User: The target is a DUF3006 domain-containing protein.

Target sequence: MVSDGTYTAVVDRFEGELAVLLLEADGETVDELVLDGEELPEAGRHVDAVLTVTLVDGETQEFAYEVDQTETRSERAQRRFDSLSQRLPTDEDGSDST

Starting minibinder: SNFFKRKLTSEERKERIKKKIERLKEELRKYPENPEAIKLISVIDEVINASDLSAVDLKLLYKIAKKEFEKIMKRIRKEQQ

In silico complex, binder last:
């Protein structure tokens, strides 16, 4: 159960027409939110999309798709992985060449 | 309209994803002679141990690790032919 406020939401999956979002506060997942996928901005209707959501009295009031955060989280996760894998840079042919 | 699904604690969500990661590592351990498989296990462990990742960040790690796992498995199957 989440209080009123603004949260980061990440699209976890779709179940038919329903979207399941993970709500985050202070870097922790605090709940799952289920809603019709059509309630999301069109640009954020995909898995791993990062959105800002405002809740009032348990109802979603506003969504904003966060394109920069969506790209940054993916890139940061990849860089964290790659930095620990640095023994052999042959992967450059296969991963970010496009 | 929306509703909140049955609550899991942050720890329970992380644990579910960690089980999927553990299954990947178990498959890699079947090839202890393959240096790429052993390296992937080490990289996964180091990422997880270096910081307290959120459930979202653990899911992103899983997706990256699974992609690398599939590349390694393709190479192993090719060498076995």
């Amino acid at each position: 159960m989440v209080s009123d406020g603004t949260y980061t939401a990440v699209v976890d999956r779709f179940e038919g027409e329903l979207a399941v979002l993970l709500l985050e506060a202070d870097g922790e997942t605090v709940d799952e939110l289920v809603l019709d996928g059509e309630e999301l901005p069109e640009a954020g209707r995909h898995v791993d999309a990062v959105l800002t959501v405002t809740l009032v009295d348990g109802e979603t009031q506003e969504f904003a798709y966060e394109v920069d955060q969506t790209e940054t989280r993916s890139e940061r996760a990849q860089r964290r992985f790659d930095s620990l894998s640095q023994r052999l840079p042959t992967d450059e042919d296969g991963s970010d060449s496009t | 309209s929306n509703f909140f699904k049955r609550k899991l604690t942050s720890e329970e969500r992380k644990e579910r994803i960690k089980k999927k990661i553990e299954r990947l590592k178990e498959e890699l351990r079947k090839y202890p002679e393959n240096p790429e498989a052993i390296k992937l296990i080490s990289v996964i462990d180091e990422v997880i141990n270096a910081s307290d990742l959120s459930a979202v960040d653990l899911k992103l790690l899983y997706k990256i690790a699974k992609k690398e796992f599939e590349k390694i498995m393709k190479r192993i199957r090719k060498e076995q032919q």

Reply: All structures and binding outcomes here are computational estimates, and none has been measured.

User: What does K59E do? In the binder's third helix, Lys59 forms salt bridges with the target's Asp12 and Asp48 and hydrogen bonds to the Asp12 backbone.

Reply: Computed binding goes down sharply, and the variant cannot be placed reliably. Glutamate probably faces repulsion from the aspartates that attract lysine. The starting design remains the template.

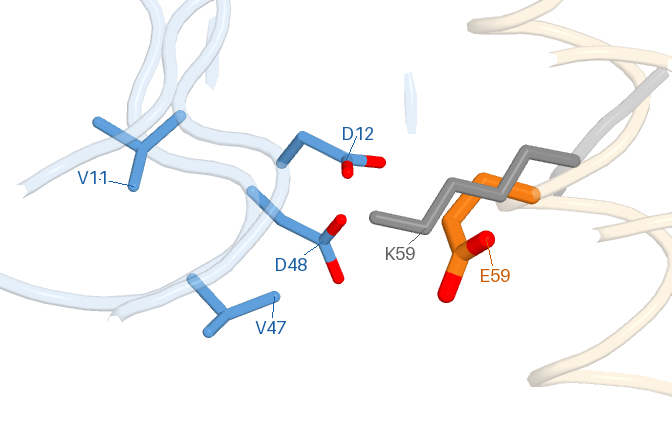
K59E near target Val11, Asp12, Val47 and Asp48, with the old side chain gray, the new one orange and target residues blue. Dashes in these pictures mark polar contacts in a single prediction; the text goes by what most predictions agree on, which may be fewer bonds.

User: And L60A? The binder's neighboring Leu60 rests against the target's helical residues Arg73 and Ala77.

Reply: This variant is expected to be a much weaker binder, with an uncertain pose. Alanine is likely too short to fill the space against that helix.

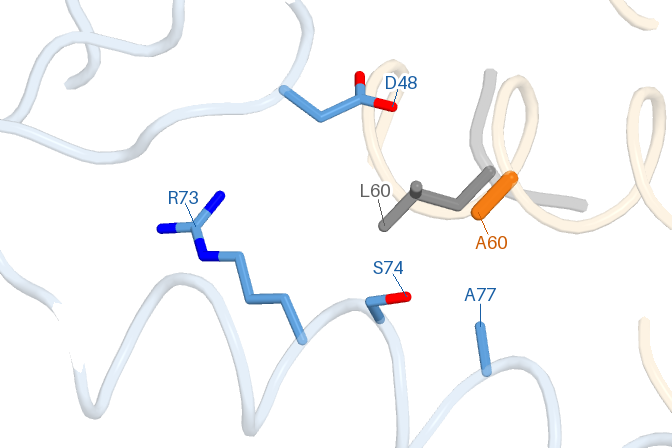
L60A with target Asp48, Arg73, Ser74 and Ala77.

User: What about S1K, N2S and E46H together? In the binder's opening loop, Ser1 grazes target Val34, Leu35, Asp36 and Glu39, while Asn2 contacts Leu33 and Leu35 and hydrogen bonds to Gly58 and Thr60. Binder Glu46, in the second helix, touches target Leu84.

Reply: Computed binding is essentially unchanged, so the template stays. Lys1 brushes Glu39, Ser2 keeps only a hydrogen bond to Thr60, and His46 still meets Leu84. These positions seem tolerant, though opposing effects could cancel.

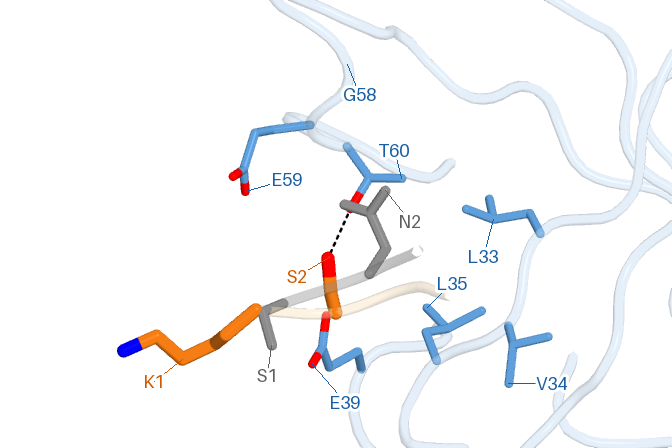
N2S and S1K near target Leu33, Val34, Leu35, Glu39 and Thr60.

User: How does K63F fare? Binder Lys63, a helical turn beyond Lys59, also pairs with target Asp48.

Reply: It is predicted to diminish binding, and its placement is unreliable. Phenylalanine cannot form the salt bridge, and its ring probably suits this acidic spot poorly.

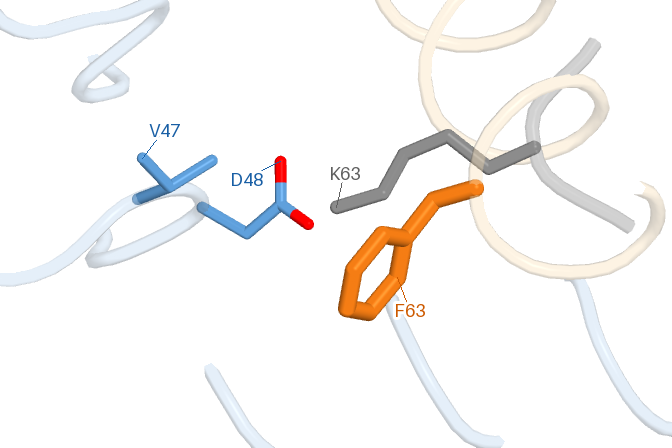
K63F with target Val47 and Asp48.

User: What happens with I64L? Binder Ile64 sits against Ala77, Gln78 and Phe81 on the target's helix.

Reply: Computed binding goes down. Leucine reaches the same residues, so the contacts do not explain the drop. Isoleucine's branching near the backbone may simply fit better.

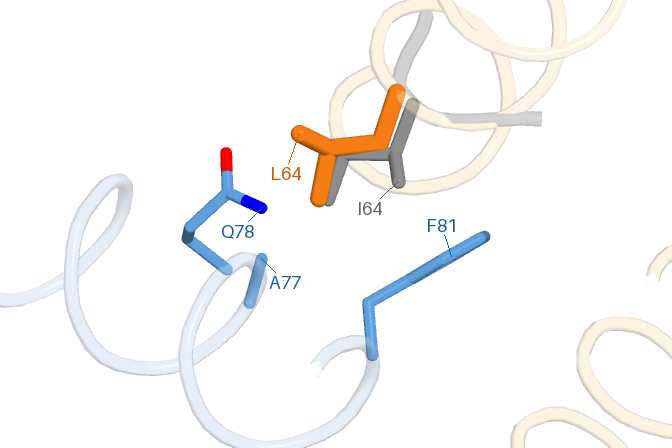
I64L with target Ala77, Gln78 and Phe81.

User: And K14E? Lys14, in the binder's first helix, forms a salt bridge with target Glu28.

Reply: A weaker binder is expected. Glu14 finds no lasting partner, and the hydrogen bond from binder Ser10 to Glu28 also disappears. Replacing attraction with like charges probably loosens this patch.

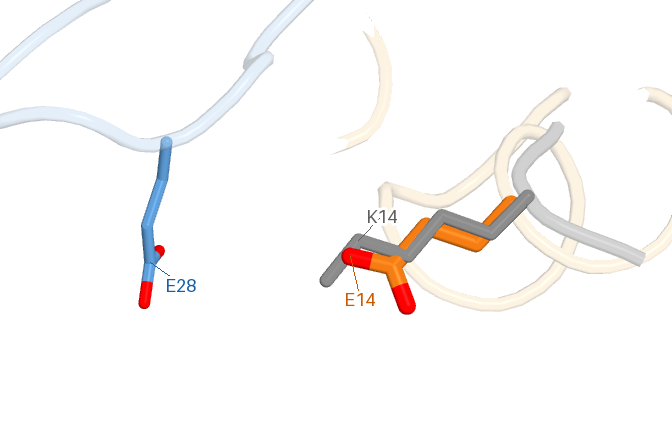
K14E with target Glu28.

User: What about K59N, at the binder lysine that engages target Asp12 and Asp48?

Reply: The mutation is predicted to diminish binding. Asn59 only skims target Val47 and Asp48, the binder shifts, and its Lys14 loses target Glu28. Since a neutral residue also falls short, lysine's charge and reach both plausibly matter.

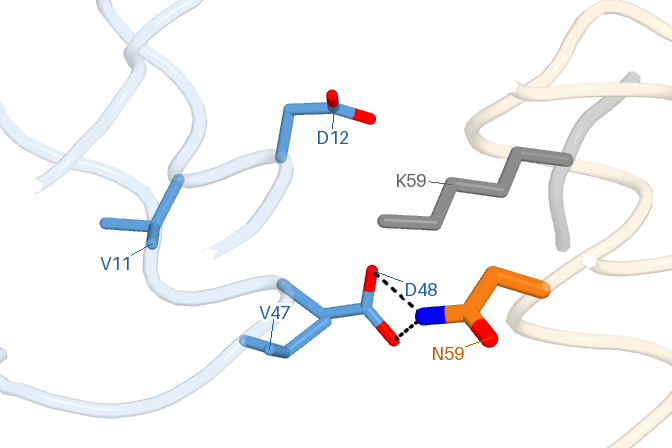
K59N with target Val11, Asp12, Val47 and Asp48.

User: What does S1D do? Binder Ser1 has only glancing contacts, including target Asp36 and Glu39.

Reply: Computed binding holds about level. Asp1 makes no persistent contact, and binder Phe3 loses its backbone hydrogen bond with target Val34, while binder Asp57 gains a salt bridge to target Arg73. The chain's tip appears to contribute little.

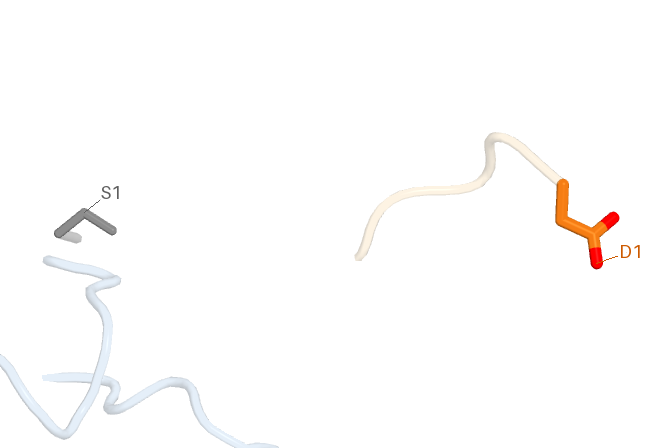
S1D, with the old binder overlaid on the new pose and no target residue close enough to draw.

User: And E46M, where the binder's glutamate touches target Leu84?

Reply: It is expected to bind about as well as the template. Methionine reaches both Leu84 and Leu88 on the target, but binder Val43 loses Leu84, so the nonpolar contact may just be redistributed.

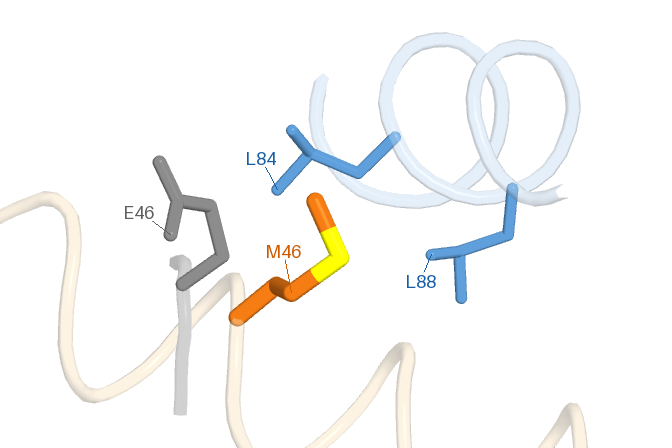
E46M with target Leu84 and Leu88.

User: How about N2K? Binder Asn2 lies against target Leu33 and Leu35 and hydrogen bonds to Gly58 and Thr60.

Reply: No real change in binding is predicted. Lys2 gives up those hydrogen bonds and merely brushes target Val34 and Leu35, suggesting that the asparagine's contacts are dispensable.

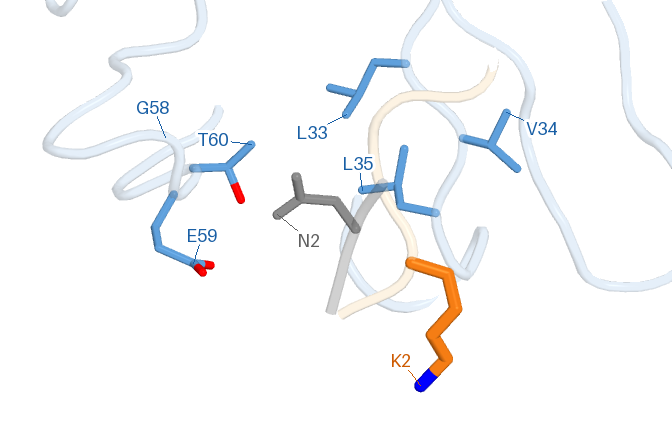
N2K near target Leu33, Val34, Leu35, Gly58 and Thr60.

User: What about E46D, shortening the binder side chain beside target Leu84?

Reply: Computed binding stays much the same. Aspartate keeps Leu84 and adds a salt bridge with target Arg87, perhaps too exposed to water to matter. None of these neutral mutations enters the template.

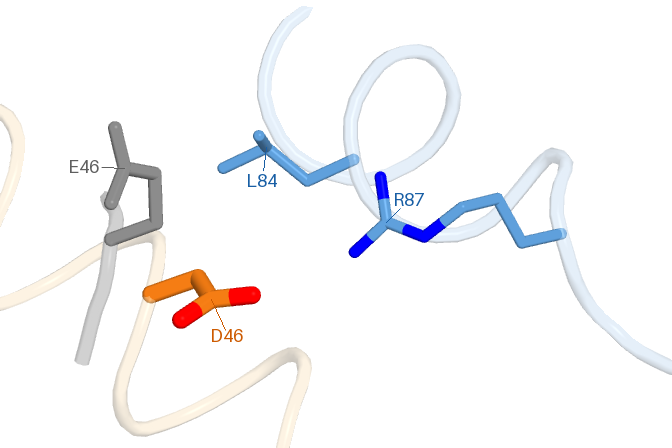
E46D with target Leu84 and Arg87.

User: What if K5R, V43F and L60A are combined? Binder Lys5 pairs with target Glu15, bonds backbone to backbone with Glu32, touches Val34 and lies near the like-charged Arg13. Binder Val43 meets target Phe81, Leu84 and Ser85, and binder Leu60 meets Arg73 and Ala77.

Reply: Binding is predicted to diminish greatly, and no trustworthy arrangement emerges. L60A alone gives a large computed loss, so this says little about the other mutations.

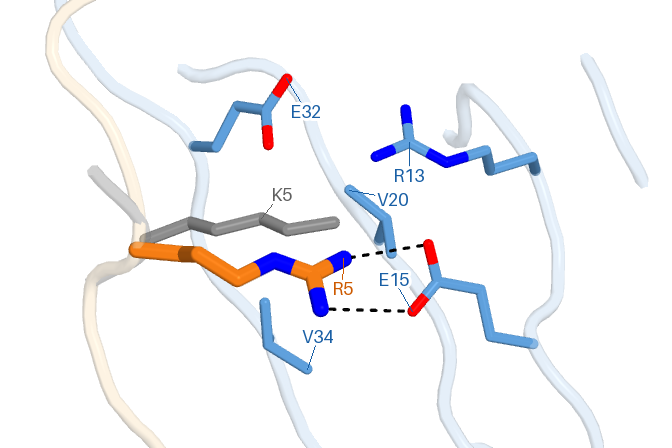
K5R near target Arg13, Glu15, Val20, Glu32 and Val34.

User: And N2S, K59R and L60A? Binder Asn2 bonds to target Gly58 and Thr60, binder Lys59 to Asp12 and Asp48, and binder Leu60 leans on Arg73 and Ala77.

Reply: This variant is expected to be a weaker binder, again with a doubtful pose. Shortening Leu60 is the likely cause. Arginine preserves the charge at position 59, but its own effect cannot be separated here.

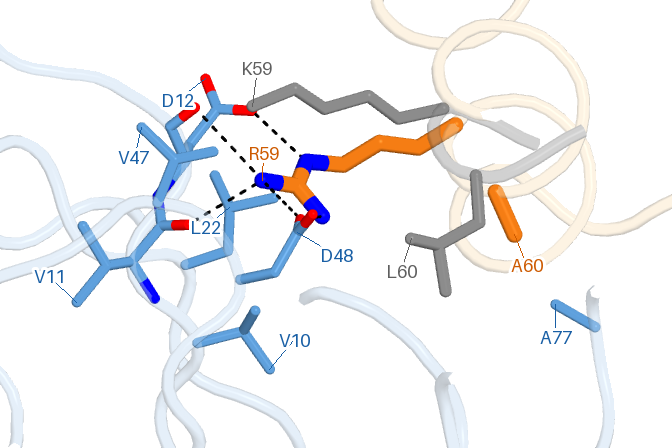
K59R and L60A near target Val10, Asp12, Asp48 and Ala77.

User: What does S54N do? Ser54, in the loop before the binder's third helix, lightly touches target Glu24 and Gly27.

Reply: Computed binding goes up, and this variant becomes the template. Asn54 hydrogen bonds to the Gly27 backbone, which the longer amide side chain probably reaches more easily than serine does. Elsewhere, binder Pro35 gains contact with target Glu92.

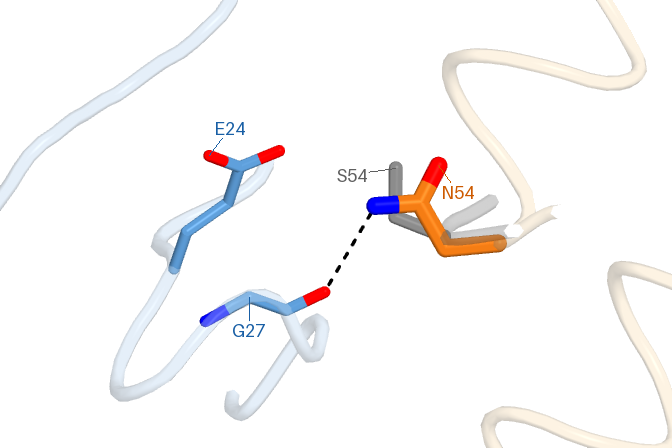
S54N with target Glu24 and Gly27.

User: And E33G? This binder loop residue has no regular partner on the target.

Reply: Predicted binding hardly moves, so the template is kept. Glycine makes no contact either. Some contacts elsewhere change, including the loss of the one between Pro35 and Glu92, apparently at little cost.

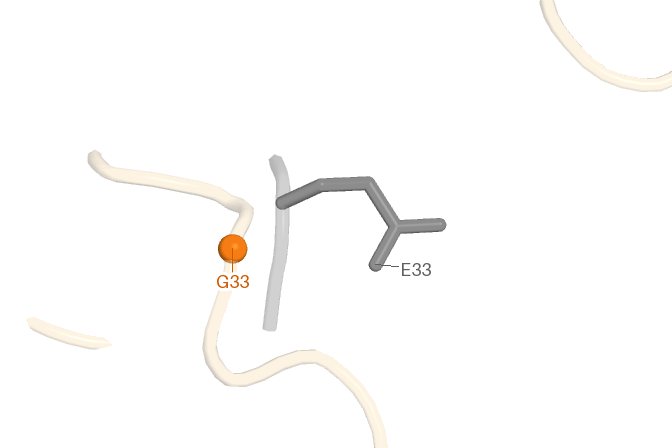
E33G, with no target residue close enough to draw.

User: How do S42G, A55V and L61A fare together? Ser42, in the binder's second helix, grazes target Leu88. In its third helix, Ala55 has no stable contact and Leu61 lies near target Phe81.

Reply: Together they are predicted to boost binding, and all three join the template. Gly42 still grazes Leu88, Val55 lightly touches target Leu22 and Thr29, and Ala61 only skims Phe81, which binder Val47 now contacts. Valine's added nonpolar surface may help, but no mutation can be credited individually.

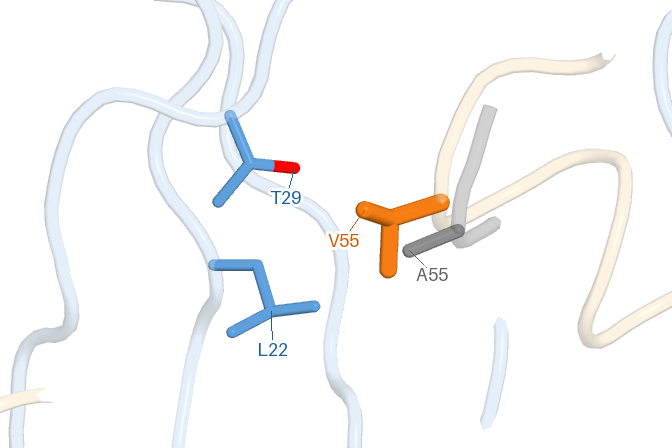
A55V with target Leu22 and Thr29.

User: What about E22R? Glu22, in the binder's first helix, makes no sustained contact with the target.

Reply: A stronger binder is expected, and the template takes on this mutation. Arg22 has no direct partner either, but binder Asp52 now forms a salt bridge with target Arg80, and binder Leu53 settles against that arginine. The effect looks indirect, perhaps through a more favorable overall charge toward this acidic target or a small adjustment of the binder's helices.

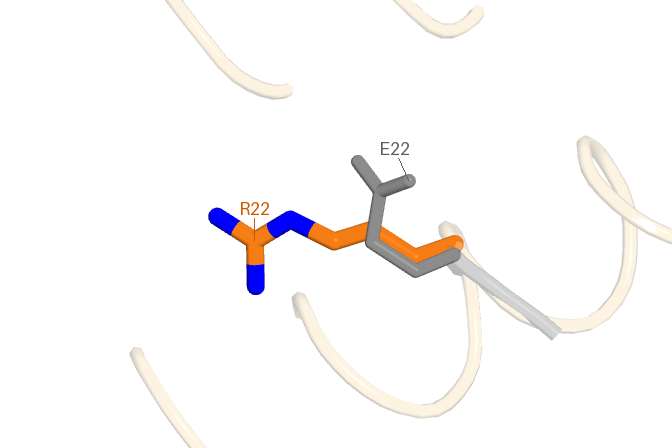
E22R, with no target residue close enough to draw.

User: What happens with L60W, I64T and A65Y in the binder's third helix? In the template, Leu60 contacts target Asp48, Arg73 and Ala77, Ile64 contacts Ala77, Gln78 and Phe81, and Ala65 brushes Phe81.

Reply: Computed binding goes down steeply, so the template stands. Trp60 trades Ala77 for target Ser74, Thr64 also loses Ala77, and Tyr65 lies against Phe81. A bulky ring and a smaller polar residue plausibly spoil the fit around Ala77, though their effects are not separated.

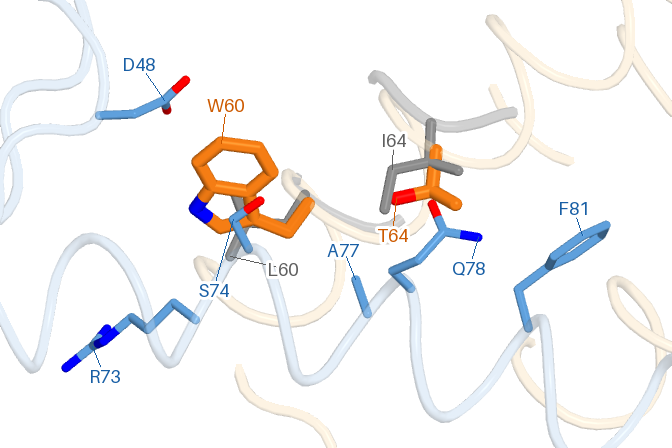
L60W and I64T near target Asp48, Arg73, Ser74, Ala77, Gln78 and Phe81.

User: And G42S, N54S and I72V? Binder Gly42 skims target Leu88, binder Asn54 bonds to the target's Gly27 backbone, and Ile72, late in the binder's third helix, has no consistent contact.

Reply: This variant is expected to be a far weaker binder and is not kept. Ser54 loses the hydrogen bond, neither Ser42 nor Val72 holds a contact, and the bridge from binder Asp52 to target Arg80 disappears. Undoing S54N probably contributes, given its predicted benefit alone, but may not explain the whole drop.

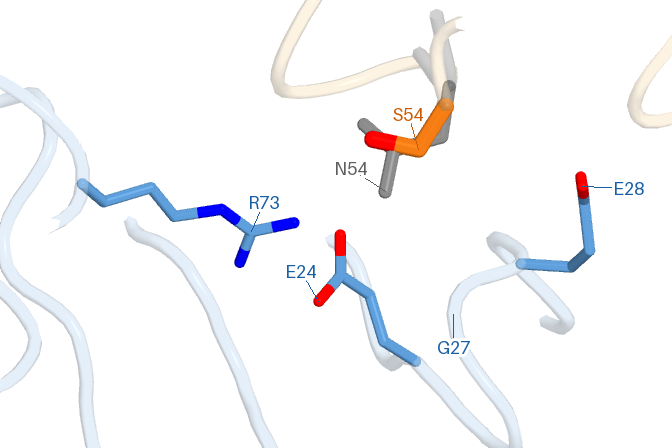
N54S with target Glu24, Gly27, Glu28 and Arg73.

User: Which design is best overall?

Reply: The template carrying E22R, S42G, S54N, A55V and L61A is expected to be a much stronger binder than the starting design, and its interface is modelled with confidence.

Final sequence: SNFFKRKLTSEERKERIKKKIRRLKEELRKYPENPEAIKLIGVIDEVINASDLNVVDLKLAYKIAKKEFEKIMKRIRKEQQ

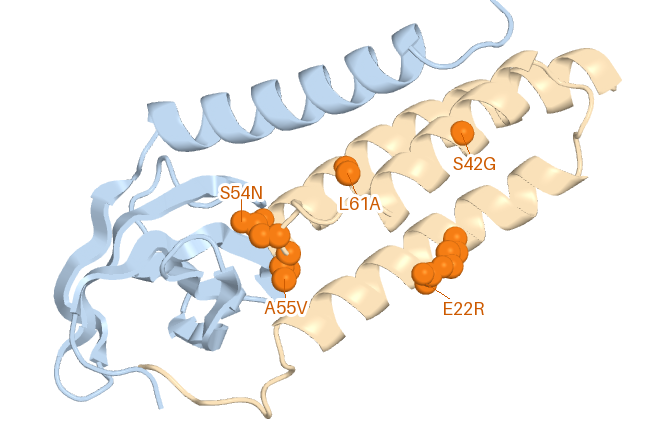
The final complex, with the target pale blue, the binder pale orange and side chains that differ from the start as orange spheres.

User: What does this target want from a binder?

Reply: The predictions favor positive side chains facing its acidic residues: binder Lys59 at target Asp12 and Asp48, Lys63 at Asp48, and Lys14 at Glu28. Against the target's helix, they favor closely fitted aliphatic residues, with binder Leu60 and Ile64 around Ala77. Binder Leu40 and Val43 extend that nonpolar surface over target Phe81, though neither is varied alone.

They also favor asparagine at binder position 54, bonding to the target's Gly27 backbone, and arginine at 22, which seems to act indirectly. Gly42, Val55 and Ala61 are supported only as a group, while binder positions 1, 2, 33 and 46 tolerate the substitutions tried.

The predictions argue against acidic residues at binder positions 14 and 59, asparagine at 59, phenylalanine at 63, shrinking Leu60, and even the conservative swap of Ile64 for leucine.